# A helical minibinder against a bacterial DUF3368 domain

One glutamate on the target's surface lies among three aromatic rings of the binder: two tyrosines hydrogen-bond to it, and a phenylalanine leans against it. The target is a bacterial DUF3368 domain-containing protein, and the binder has 64 residues. All structures and binding effects described here are computed, and none has been measured.

Target sequence: MIVVNATVLSNLASAGKLEILKELFGVVLVPVPVYEEVFRGIEIGYEFLECIEEALKGGDWLKLTSFGEGSREIFRVLLDVVGYGEAAGIAISKERGLTFFSDDKVARKIARENGVKVSGTIGILKVAVEEGKLSIDEANVVLDRMIRGGYRSPVRAIEEVLQCNLRERPWRYR

Starting binder sequence: MKTYRERFLERLEELVLGELEKRGDFNSESVRVFFNSMESKIKDTPDFYFAVSRYFEFFIEKIQ

This is the structural model for those sequences.
């Protein structure tokens, strides 16, 4: 079970691979402000985002969620330094002891400062290869689709992160 | 004409109602009346996401 931001969802949706999250993590939690970012994108015509809303309507693996009363104060404090989606994602992840998936450098730093484990888009592709859900060639096709869709990847090929020792947790790499 | 926030709340409401209906324990008419009441109170509030969080948390707790 993981908590995800809008950029990670968008990258996978743009590559037609949203359901890899279900295969890897089972249940995937979407904070309400993260869904609002997706809704805004659909409203302005980004049709590739519609699969995210369709998966939320299905509700079996991609689940809408929010933070509880005890996390309101941390959410307000976090809004001084990150956007609504990141603040909600960090608050929920801290509250529930879950890994937060974001590519935003500032959000990842702040999540770690709050004791929240982080990973991102490249970490998802890496774990997919390590668990045999994608071949290296398939992961590179997905990565190329994401880059063509506007993802500013830190790597050109997934091998660049597989050459490191990957026995540790996937959130150590972007 | 509906505002952006009104359209968002309607879509959010549909997602929540769909989840509650799958569980079968809730009167969807009562939930819809409650959503409509809350929409009129929160659509213009500066604390929008806090209000939505309380509203959403209330119904998610009911479906556990």
């Amino acid at each position: 079970m993981i908590v995800v931001n809008a950029t990670v969802l968008s990258n996978l949706a743009s590559a037609g691979k949203l359901e890899i999250l279900k295969e890897l993590f089972g249940v995937v939690l979407v904070p309400v402000p993260v869904y609002e970012e997706v809704f805004r994108g659909i409203e302005i015509g980004y049709e590739f985002l519609e699969c995210i809303e369709e998966a939320l309507k299905g509700g079996d693996w991609l689940k809408l969620t929010s933070f509880g009363e005890g996390s309101r104060e941390i959410f307000r404090v976090l809004l001084d330094v990150v956007g609504y989606g990141e603040a909600a994602g960090i608050a929920i992840s801290k509250e529930r002891g879950l890994t937060f998936f974001s590519d935003d450098k500032v959000a990842r730093k702040i999540a770690r400062e709050n004791g929240v484990k982080v990973s991102g888009t490249i970490g998802i592709l890496k774990v997919a290869v390590e668990e045999g859900k994608l071949s290296i060639d398939e992961a590179n096709v997905v990565l190329d689709r994401m880059i063509r869709g506007g993802y500013r990847s830190p790597v050109r090929a997934i091998e660049e992160v597989l050459q490191c020792n990957l026995r540790e947790r996937p959130w150590r790499y972007r | 004409m509906k505002t952006y926030r009104e359209r968002f709340l309607e879509r959010l409401e549909e997602l929540v109602l769909g989840e509650l209906e799958k569980r079968g324990d809730f009167n969807s008419e009562s939930v819809r009346v409650f959503f409509n009441s809350m929409e009129s109170k929160i659509k213009d509030t500066p604390d929008f996401y806090f209000a939505v969080s309380r509203y959403f948390e209330f119904f998610i707790e009911k479906i556990q």

The glutamate is target Glu36. The binder's first helix runs from there across the target's Tyr35 and Phe39 toward Lys57 and Lys63, while its third helix covers Val32, the stretch from Leu64 to Gly68, Phe75 and Tyr84. Each mutant is compared with the reference, the best design up to that point. Mutated positions always belong to the binder, and the partners they touch belong to the target.

## p.Phe8Asn

Phe8, in helix 1, rests against the target's Tyr35, Glu36 and Phe39. Scored against the target, p.Phe8Asn shows a large predicted loss in affinity. The mutant cannot be placed reliably, so there are no new contacts to read. A small polar amide is presumably a poor substitute for a ring between two aromatic neighbours.

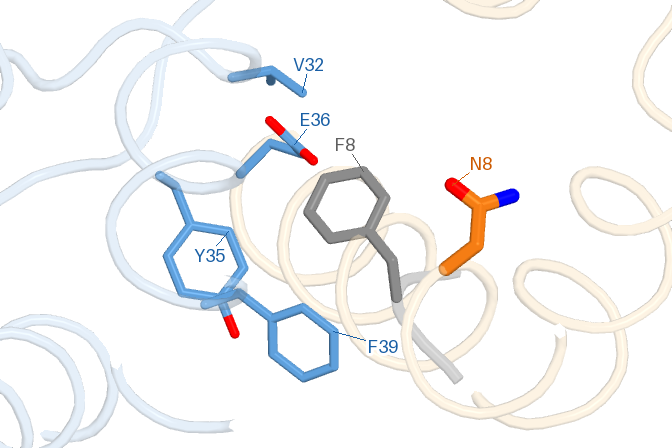
p.Phe8Asn laid onto the reference pose near target Tyr35, Glu36 and Phe39, with the old side chain gray, the new one orange and target residues blue. Each close-up shows one of several predicted models, with close polar atoms joined by dashes; a bond that most other predictions lack is treated as absent in the text.

## p.Arg11Phe/p.Leu12Val/p.Phe50Glu/p.Val52Leu

In helix 1, Arg11 lies on Phe39 and forms a salt bridge with Glu53, while Leu12 grazes Val32, Tyr35 and Leu64. In helix 3, Phe50 covers Phe67, Arg72, Phe75 and Arg76, and Val52 just reaches Val32. This variant is likely to bind far less avidly than the reference.

Phe11 lies against Tyr35, Phe39, Glu53 and Lys57 but cannot make the salt bridge. Val12 meets Leu64, Leu52 meets Val32, and Glu50 touches Phe75 and pairs with Arg76. The missing bridge to Glu53 is one suspect, though four simultaneous changes prevent a verdict.

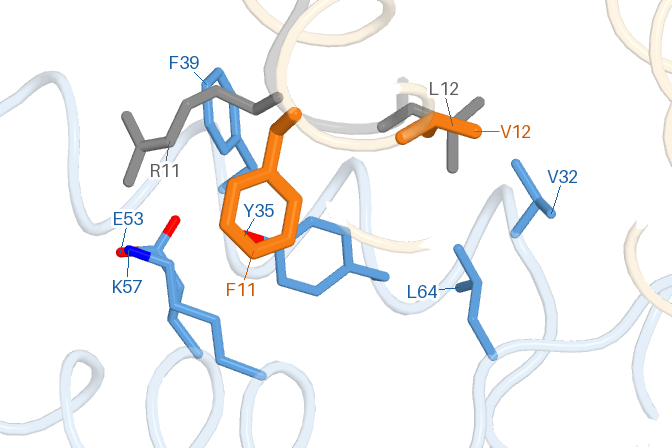
p.Arg11Phe and p.Leu12Val with target Val32, Tyr35, Phe39, Glu53, Lys57 and Leu64.

## p.Arg11Tyr

Here Arg11 changes alone, giving up the side chain that spans Phe39 and Glu53. With p.Arg11Tyr, the binder is expected to bind much less tightly. No dependable pose emerges. Arginine offers a greasy stem to the ring and a positive tip to the carboxylate, and tyrosine probably cannot do both jobs.

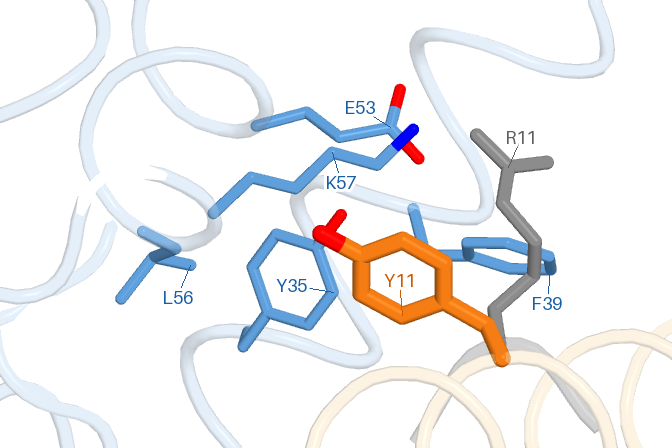
p.Arg11Tyr near target Tyr35, Phe39, Glu53, Leu56 and Lys57.

## p.Arg54Phe

Arg54, in helix 3, has no persistent partner on the target. With p.Arg54Phe in place, the target is predicted to be engaged about as well as by the reference. The ring finds Arg72, while binder Tyr49 loses touch with Pro33. This looks like a rim position where an added contact is worth little, and the arginine stays.

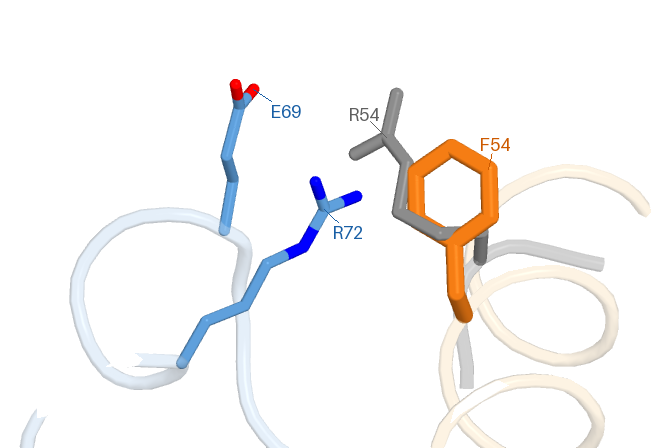
p.Arg54Phe beside target Glu69 and Arg72.

## p.Leu12Trp

Leu12 makes only glancing contact with Val32, Tyr35 and Leu64. Basically, p.Leu12Trp pushes predicted binding downward. The indole merely brushes Val32 and Tyr35, and binder Phe50 comes away from Arg76. The extra bulk buys no packing, perhaps because the rigid ring has the wrong shape for this space.

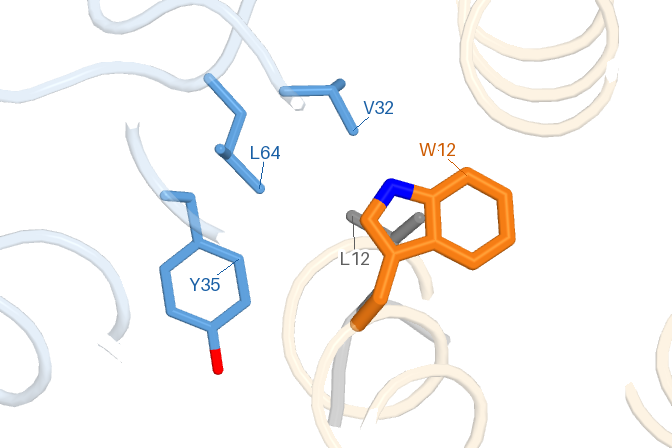
p.Leu12Trp with target Val32, Tyr35 and Leu64.

## p.Val52Phe

From helix 3, Val52 only skims Val32. There is reason to expect that p.Val52Phe makes binding stronger. The ring settles against Val32 and Ser66, binder Leu12 gains Tyr35, and binder Thr45 and Pro46 close on Tyr84, although a few contacts elsewhere loosen. Phenylalanine seems to fill room that valine leaves empty. This mutant becomes the reference.

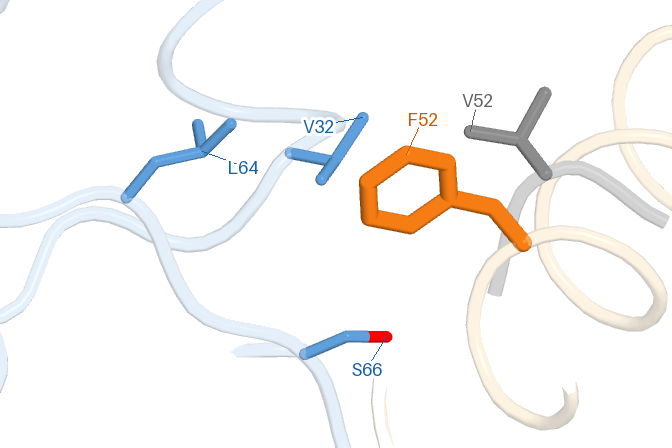
p.Val52Phe with target Val32, Leu64 and Ser66.

## p.Tyr49Val

In the new reference, Tyr49 of helix 3 touches Val32, Pro33, Phe75 and Tyr84 and hydrogen-bonds to Glu36. The p.Tyr49Val variant scores as a predicted loss in affinity. Valine contacts Pro33, Glu36 and Tyr84, but the hydrogen bond and the reach to Val32 and Phe75 are gone. Binder Thr45 and Pro46 also leave Tyr84. The position appears to need tyrosine's breadth, its hydroxyl or both.

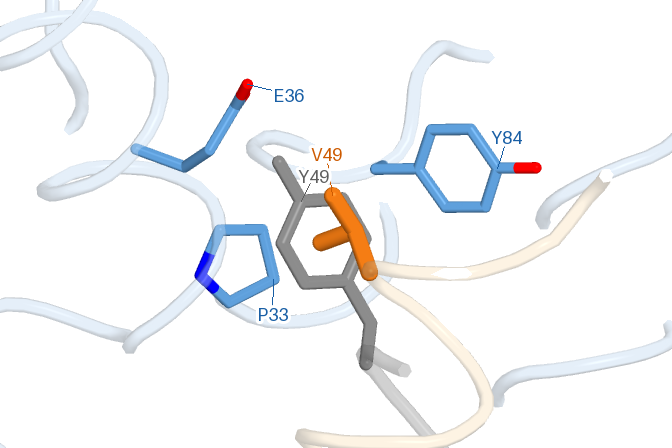
p.Tyr49Val with target Pro33, Glu36 and Tyr84, the old binder laid onto the new pose.

## p.Phe50Val

Phe50 lies across Phe67, Arg72, Phe75 and Arg76, and its backbone hydrogen-bonds to Arg72. The p.Phe50Val variant is likely to bind about as well as the reference. Valine keeps only Arg72 and Phe75, but binder Asp47 pairs with Arg76 and binder Pro46 reaches Leu79. The ring seems dispensable, possibly because its neighbours compensate. The reference is unchanged.

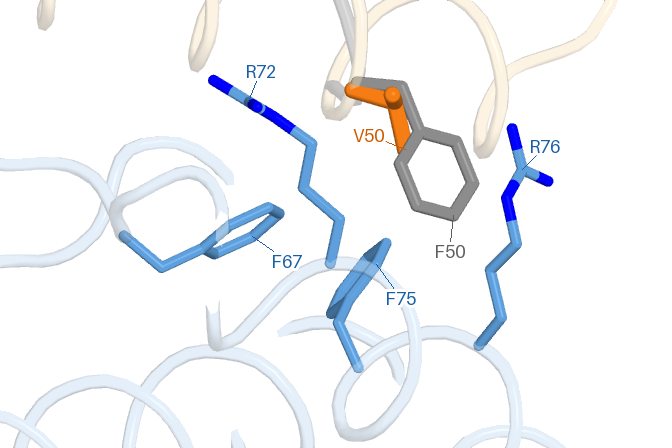
p.Phe50Val with target Phe67, Arg72, Phe75 and Arg76.

## p.Val16Glu

Val16, in helix 1, is in light contact with Leu64. With p.Val16Glu, the binder is expected to bind far less tightly. The modelling yields no trustworthy complex, and so slight an original contact does not explain the drop. A carboxylate may be costly beside the leucine, or may upset the binder's own core.

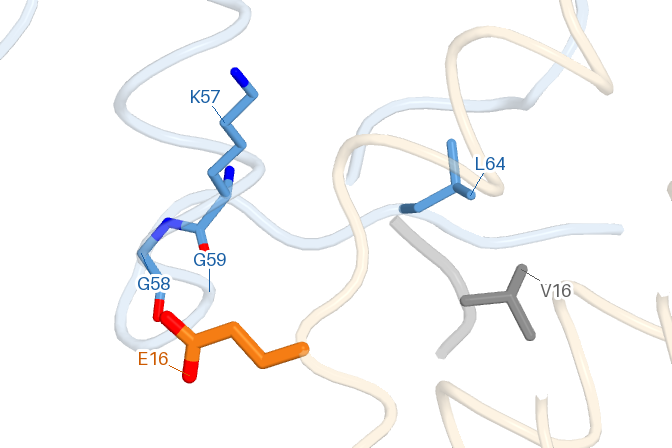
p.Val16Glu laid onto the reference pose near target Lys57, Gly58, Gly59 and Leu64.

## p.Arg7Asn/p.Lys22Thr/p.Ser53Met/p.Glu57His

In helix 1, Arg7 forms a salt bridge with Glu43, and Lys22 hydrogen-bonds to the backbone of Lys57 and Gly58. In helix 3, Ser53 touches Phe67, and Glu57 lies along Gly68 and Glu69, bonding to the latter's backbone. With these four mutations in place, the target is predicted to be engaged far worse than by the reference.

Asn7 loses the salt bridge, and Thr22 holds only Gly58. Met53 spreads over Val32, Pro33, Ser66 and Phe67, while His57 meets Phe67 and Gly68 without the backbone bond. The added packing may not repay the lost polar links, but no single mutation can be blamed.

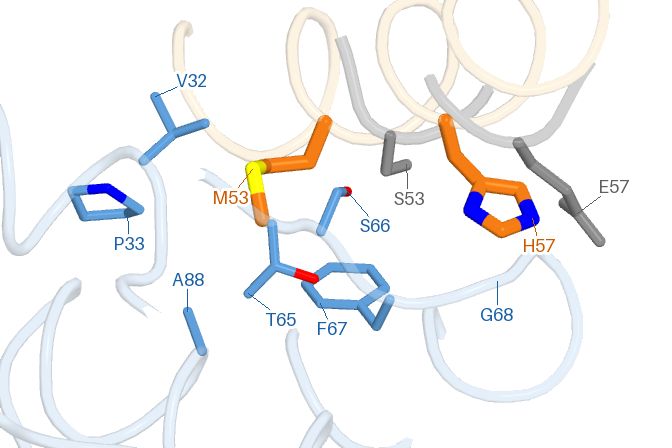
p.Ser53Met and p.Glu57His with target Val32, Pro33, Ser66, Phe67 and Gly68.

## p.Lys22Arg

Lys22 offers its amino group to the backbone of Lys57 and Gly58. In the prediction, p.Lys22Arg moves binding essentially nowhere. Arginine keeps both hydrogen bonds and lies against Gly58 and Gly59, but also brings its charge close to Lys63. These effects may cancel, and the lysine stays in the reference.

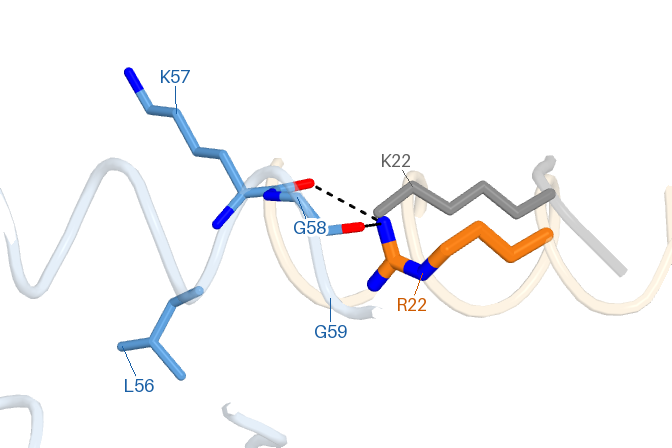
p.Lys22Arg with target Leu56, Lys57, Gly58 and Gly59.

## p.Arg11Trp/p.Leu15Phe/p.Ser53Leu/p.Phe56Tyr

In helix 1, Arg11 spans Phe39 and Glu53, and Leu15 nestles among Tyr35, Leu56 and Lys57. In helix 3, Ser53 touches Phe67, and Phe56 covers Leu64, Thr65 and Ser66. There is reason to expect that this combination makes binding much weaker. No convincing pose is found. All four side chains grow, so crowding is plausible, although the earlier tyrosine mutant suggests that an aromatic at position 11 could be enough.

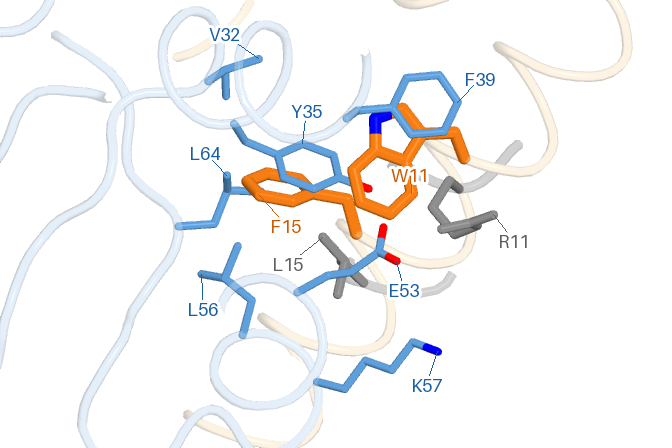
p.Arg11Trp and p.Leu15Phe laid onto the reference pose near target Tyr35, Phe39, Glu53, Leu56 and Lys57.

## p.Tyr49Lys

Tyr49 ties Glu36 to the apolar surface of Val32, Pro33, Phe75 and Tyr84. Scored against the target, p.Tyr49Lys gives a predicted loss in affinity. Lysine forms a salt bridge with Glu36 and still touches Tyr84, but it approaches the positive Arg40, and the binder shifts on the target. Since both valine and lysine fall short, the broad ring probably matters, and a polar link to Glu36 does not replace it.

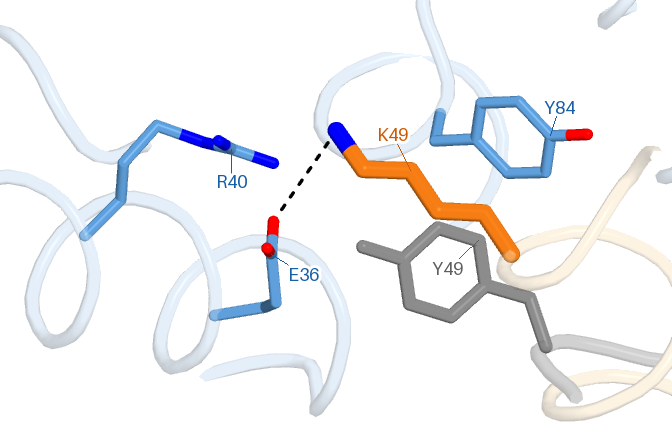
p.Tyr49Lys with target Glu36, Arg40 and Tyr84, the old binder laid onto the new pose.

## p.Phe8Lys

The ring of Phe8 sits against Tyr35, Glu36 and Phe39. The p.Phe8Lys variant is likely to bind much less avidly than the reference. Lysine pairs with Glu36 and retains Phe39, but it abandons Tyr35, and binder Tyr4 loses its own hydrogen bond to Glu36. Together with the asparagine mutant, this suggests that apolar cover matters more here than complementary charge.

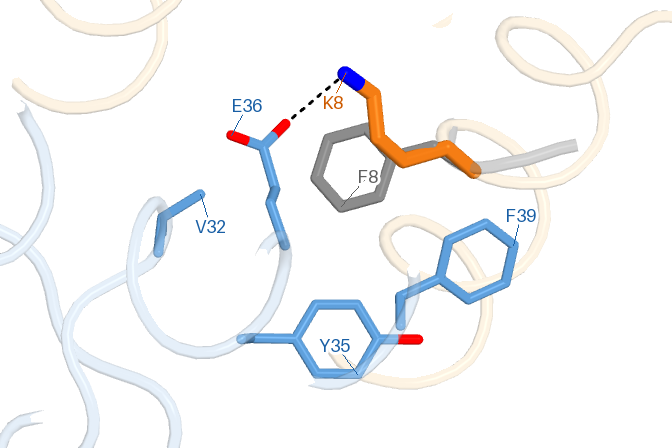
p.Phe8Lys with target Val32, Tyr35, Glu36 and Phe39.

## p.Asp25Ser/p.Tyr49Leu/p.Phe50Glu/p.Glu57Leu

Asp25 is in a loop and has no regular contact with the target. Tyr49 bonds to Glu36 amid its apolar partners, Phe50 covers the patch around Phe75, and Glu57 bonds to the backbone of Glu69. With these mutations, the binder is expected to bind far less tightly.

Ser25 stays clear of the target, and Leu49 touches just Glu36 and Tyr84, without the hydrogen bond. Glu50 again pairs with Arg76, and Leu57 moves to Ser66 and Phe67. Judging by the single mutants, removing Tyr49 probably contributes, but the other changes are not separated from it.

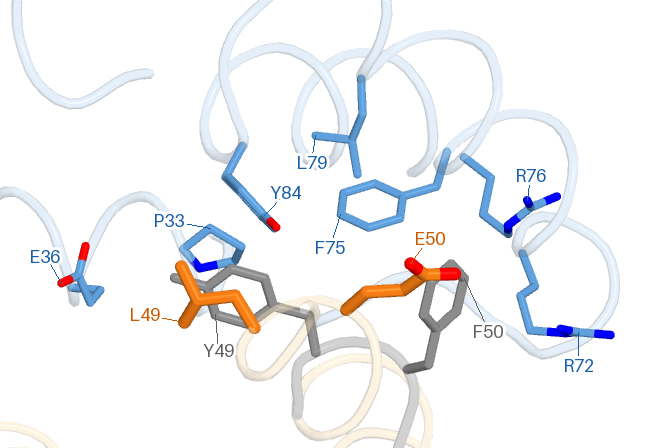
p.Phe50Glu and p.Tyr49Leu with target Pro33, Glu36, Phe75, Arg76 and Tyr84.

## p.Glu61Leu

Glu61, near the end of helix 3, forms a salt bridge with Arg96. With p.Glu61Leu in place, the target should by prediction be engaged about as well as by the reference. Leucine only brushes Thr65, Ser66 and Arg96, while binder Arg54 picks up a bridge to Glu69. The original pair may be worth little, or the new one may offset it. Glu61 is retained.

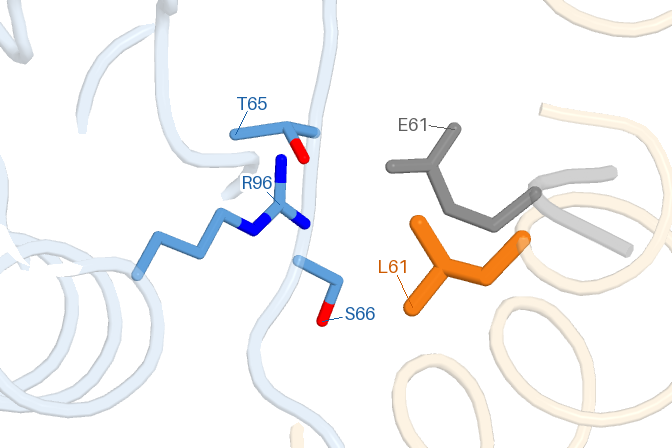
p.Glu61Leu with target Thr65, Ser66 and Arg96.

## p.Pro46Leu

Pro46, early in helix 3, touches Tyr84 alone. Put simply, p.Pro46Leu pushes predicted binding upward. Leucine keeps Tyr84 and extends to Phe75, with no other contacts changing. The longer apolar side chain probably gives better cover to the two rings. This mutant, which also carries Phe52, becomes the reference.

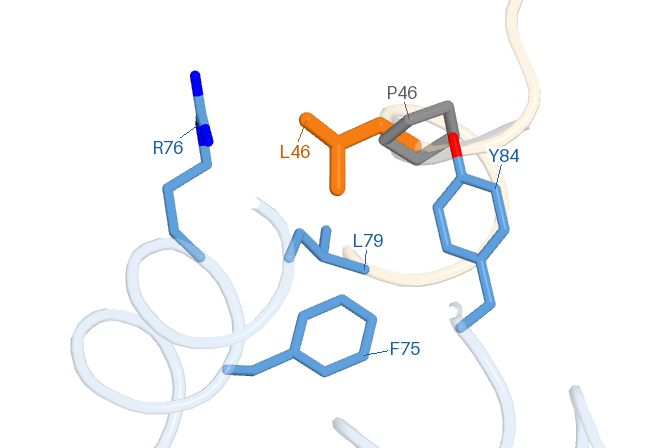
p.Pro46Leu with target Phe75, Arg76, Leu79 and Tyr84.

## p.Lys22Arg/p.Phe50Glu/p.Ser53Ala/p.Phe59Tyr

Lys22 holds the backbone of Lys57 and Gly58, and Phe50 lies across Phe67, Arg72, Phe75 and Arg76. Ser53 touches Phe67 and bonds to its backbone, while Phe59, also in helix 3, has no lasting target contact. There is reason to expect that this set makes binding stronger.

Arg22 adds a backbone bond to Gly59, and Glu50 forms a salt bridge with Arg76 while lying against Arg72 and Phe75. Ala53 keeps the contact with Phe67 without the hydrogen bond, and Tyr59 remains off the interface.

An acid makes chemical sense beside two arginines, but the credit cannot be assigned. Glu50 also appears in two much poorer combinations, and Arg22 alone is neutral in an earlier reference. All four mutations are carried forward.

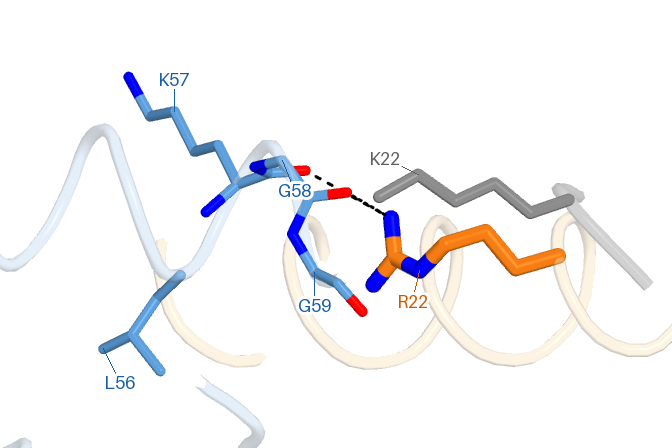
p.Lys22Arg with target Leu56, Lys57, Gly58 and Gly59.

## p.Thr45Gln

Thr45, in helix 3, leans on Tyr84. The p.Thr45Gln variant scores as no real change in predicted affinity. Glutamine makes the same contact, and binder Leu12 slips off Val32. The longer side chain seems to offer nothing extra, so threonine stays.

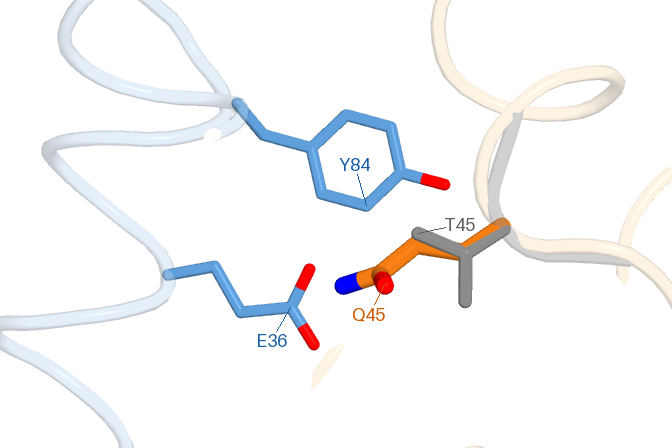
p.Thr45Gln with target Glu36 and Tyr84.

## The resulting design

The best design carries p.Lys22Arg/p.Pro46Leu/p.Phe50Glu/p.Val52Phe/p.Ser53Ala/p.Phe59Tyr. Its interface is modelled with confidence, and it is predicted to bind far better than the starting binder.

Final binder sequence: MKTYRERFLERLEELVLGELERRGDFNSESVRVFFNSMESKIKDTLDFYEAFARYFEFYIEKIQ

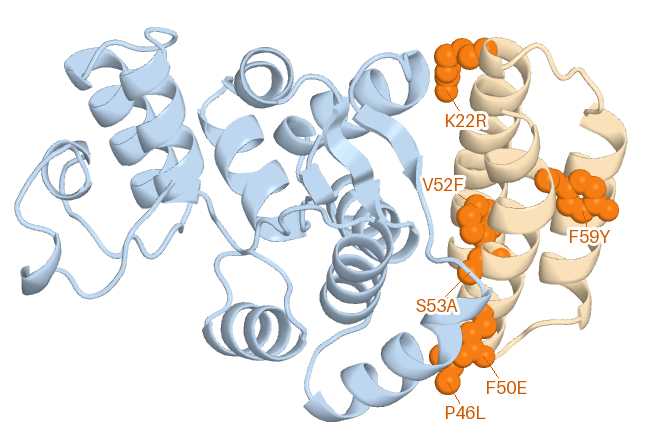
The final complex, with the target pale blue, the binder pale orange and the side chains that differ from the start as orange spheres.

## What this target wants

The predictions favor three anchors on the binder. Phe8 supplies an apolar ring against the target's Tyr35 and Phe39, Arg11 lies over Phe39 and pairs with Glu53, and Tyr49 covers the surface from Val32 to Tyr84 while bonding to Glu36. Around them, the two gains traceable to single mutations both come from larger apolar side chains: phenylalanine at binder position 52, against Val32 and Ser66, and leucine at 46, against Phe75 and Tyr84.

The rim looks more forgiving, since binder positions 22, 45, 50, 54 and 61 each accept a substitution with little predicted effect. Arg22, Glu50, Ala53 and Tyr59 are favored only as a set.

The predictions argue against a polar or charged residue at binder position 8, an aromatic at 11, tryptophan at 12, an acid at 16, and valine or lysine at 49. Above all, they discourage trading a ring for a salt bridge to target Glu36, which fares worse at both positions where it occurs.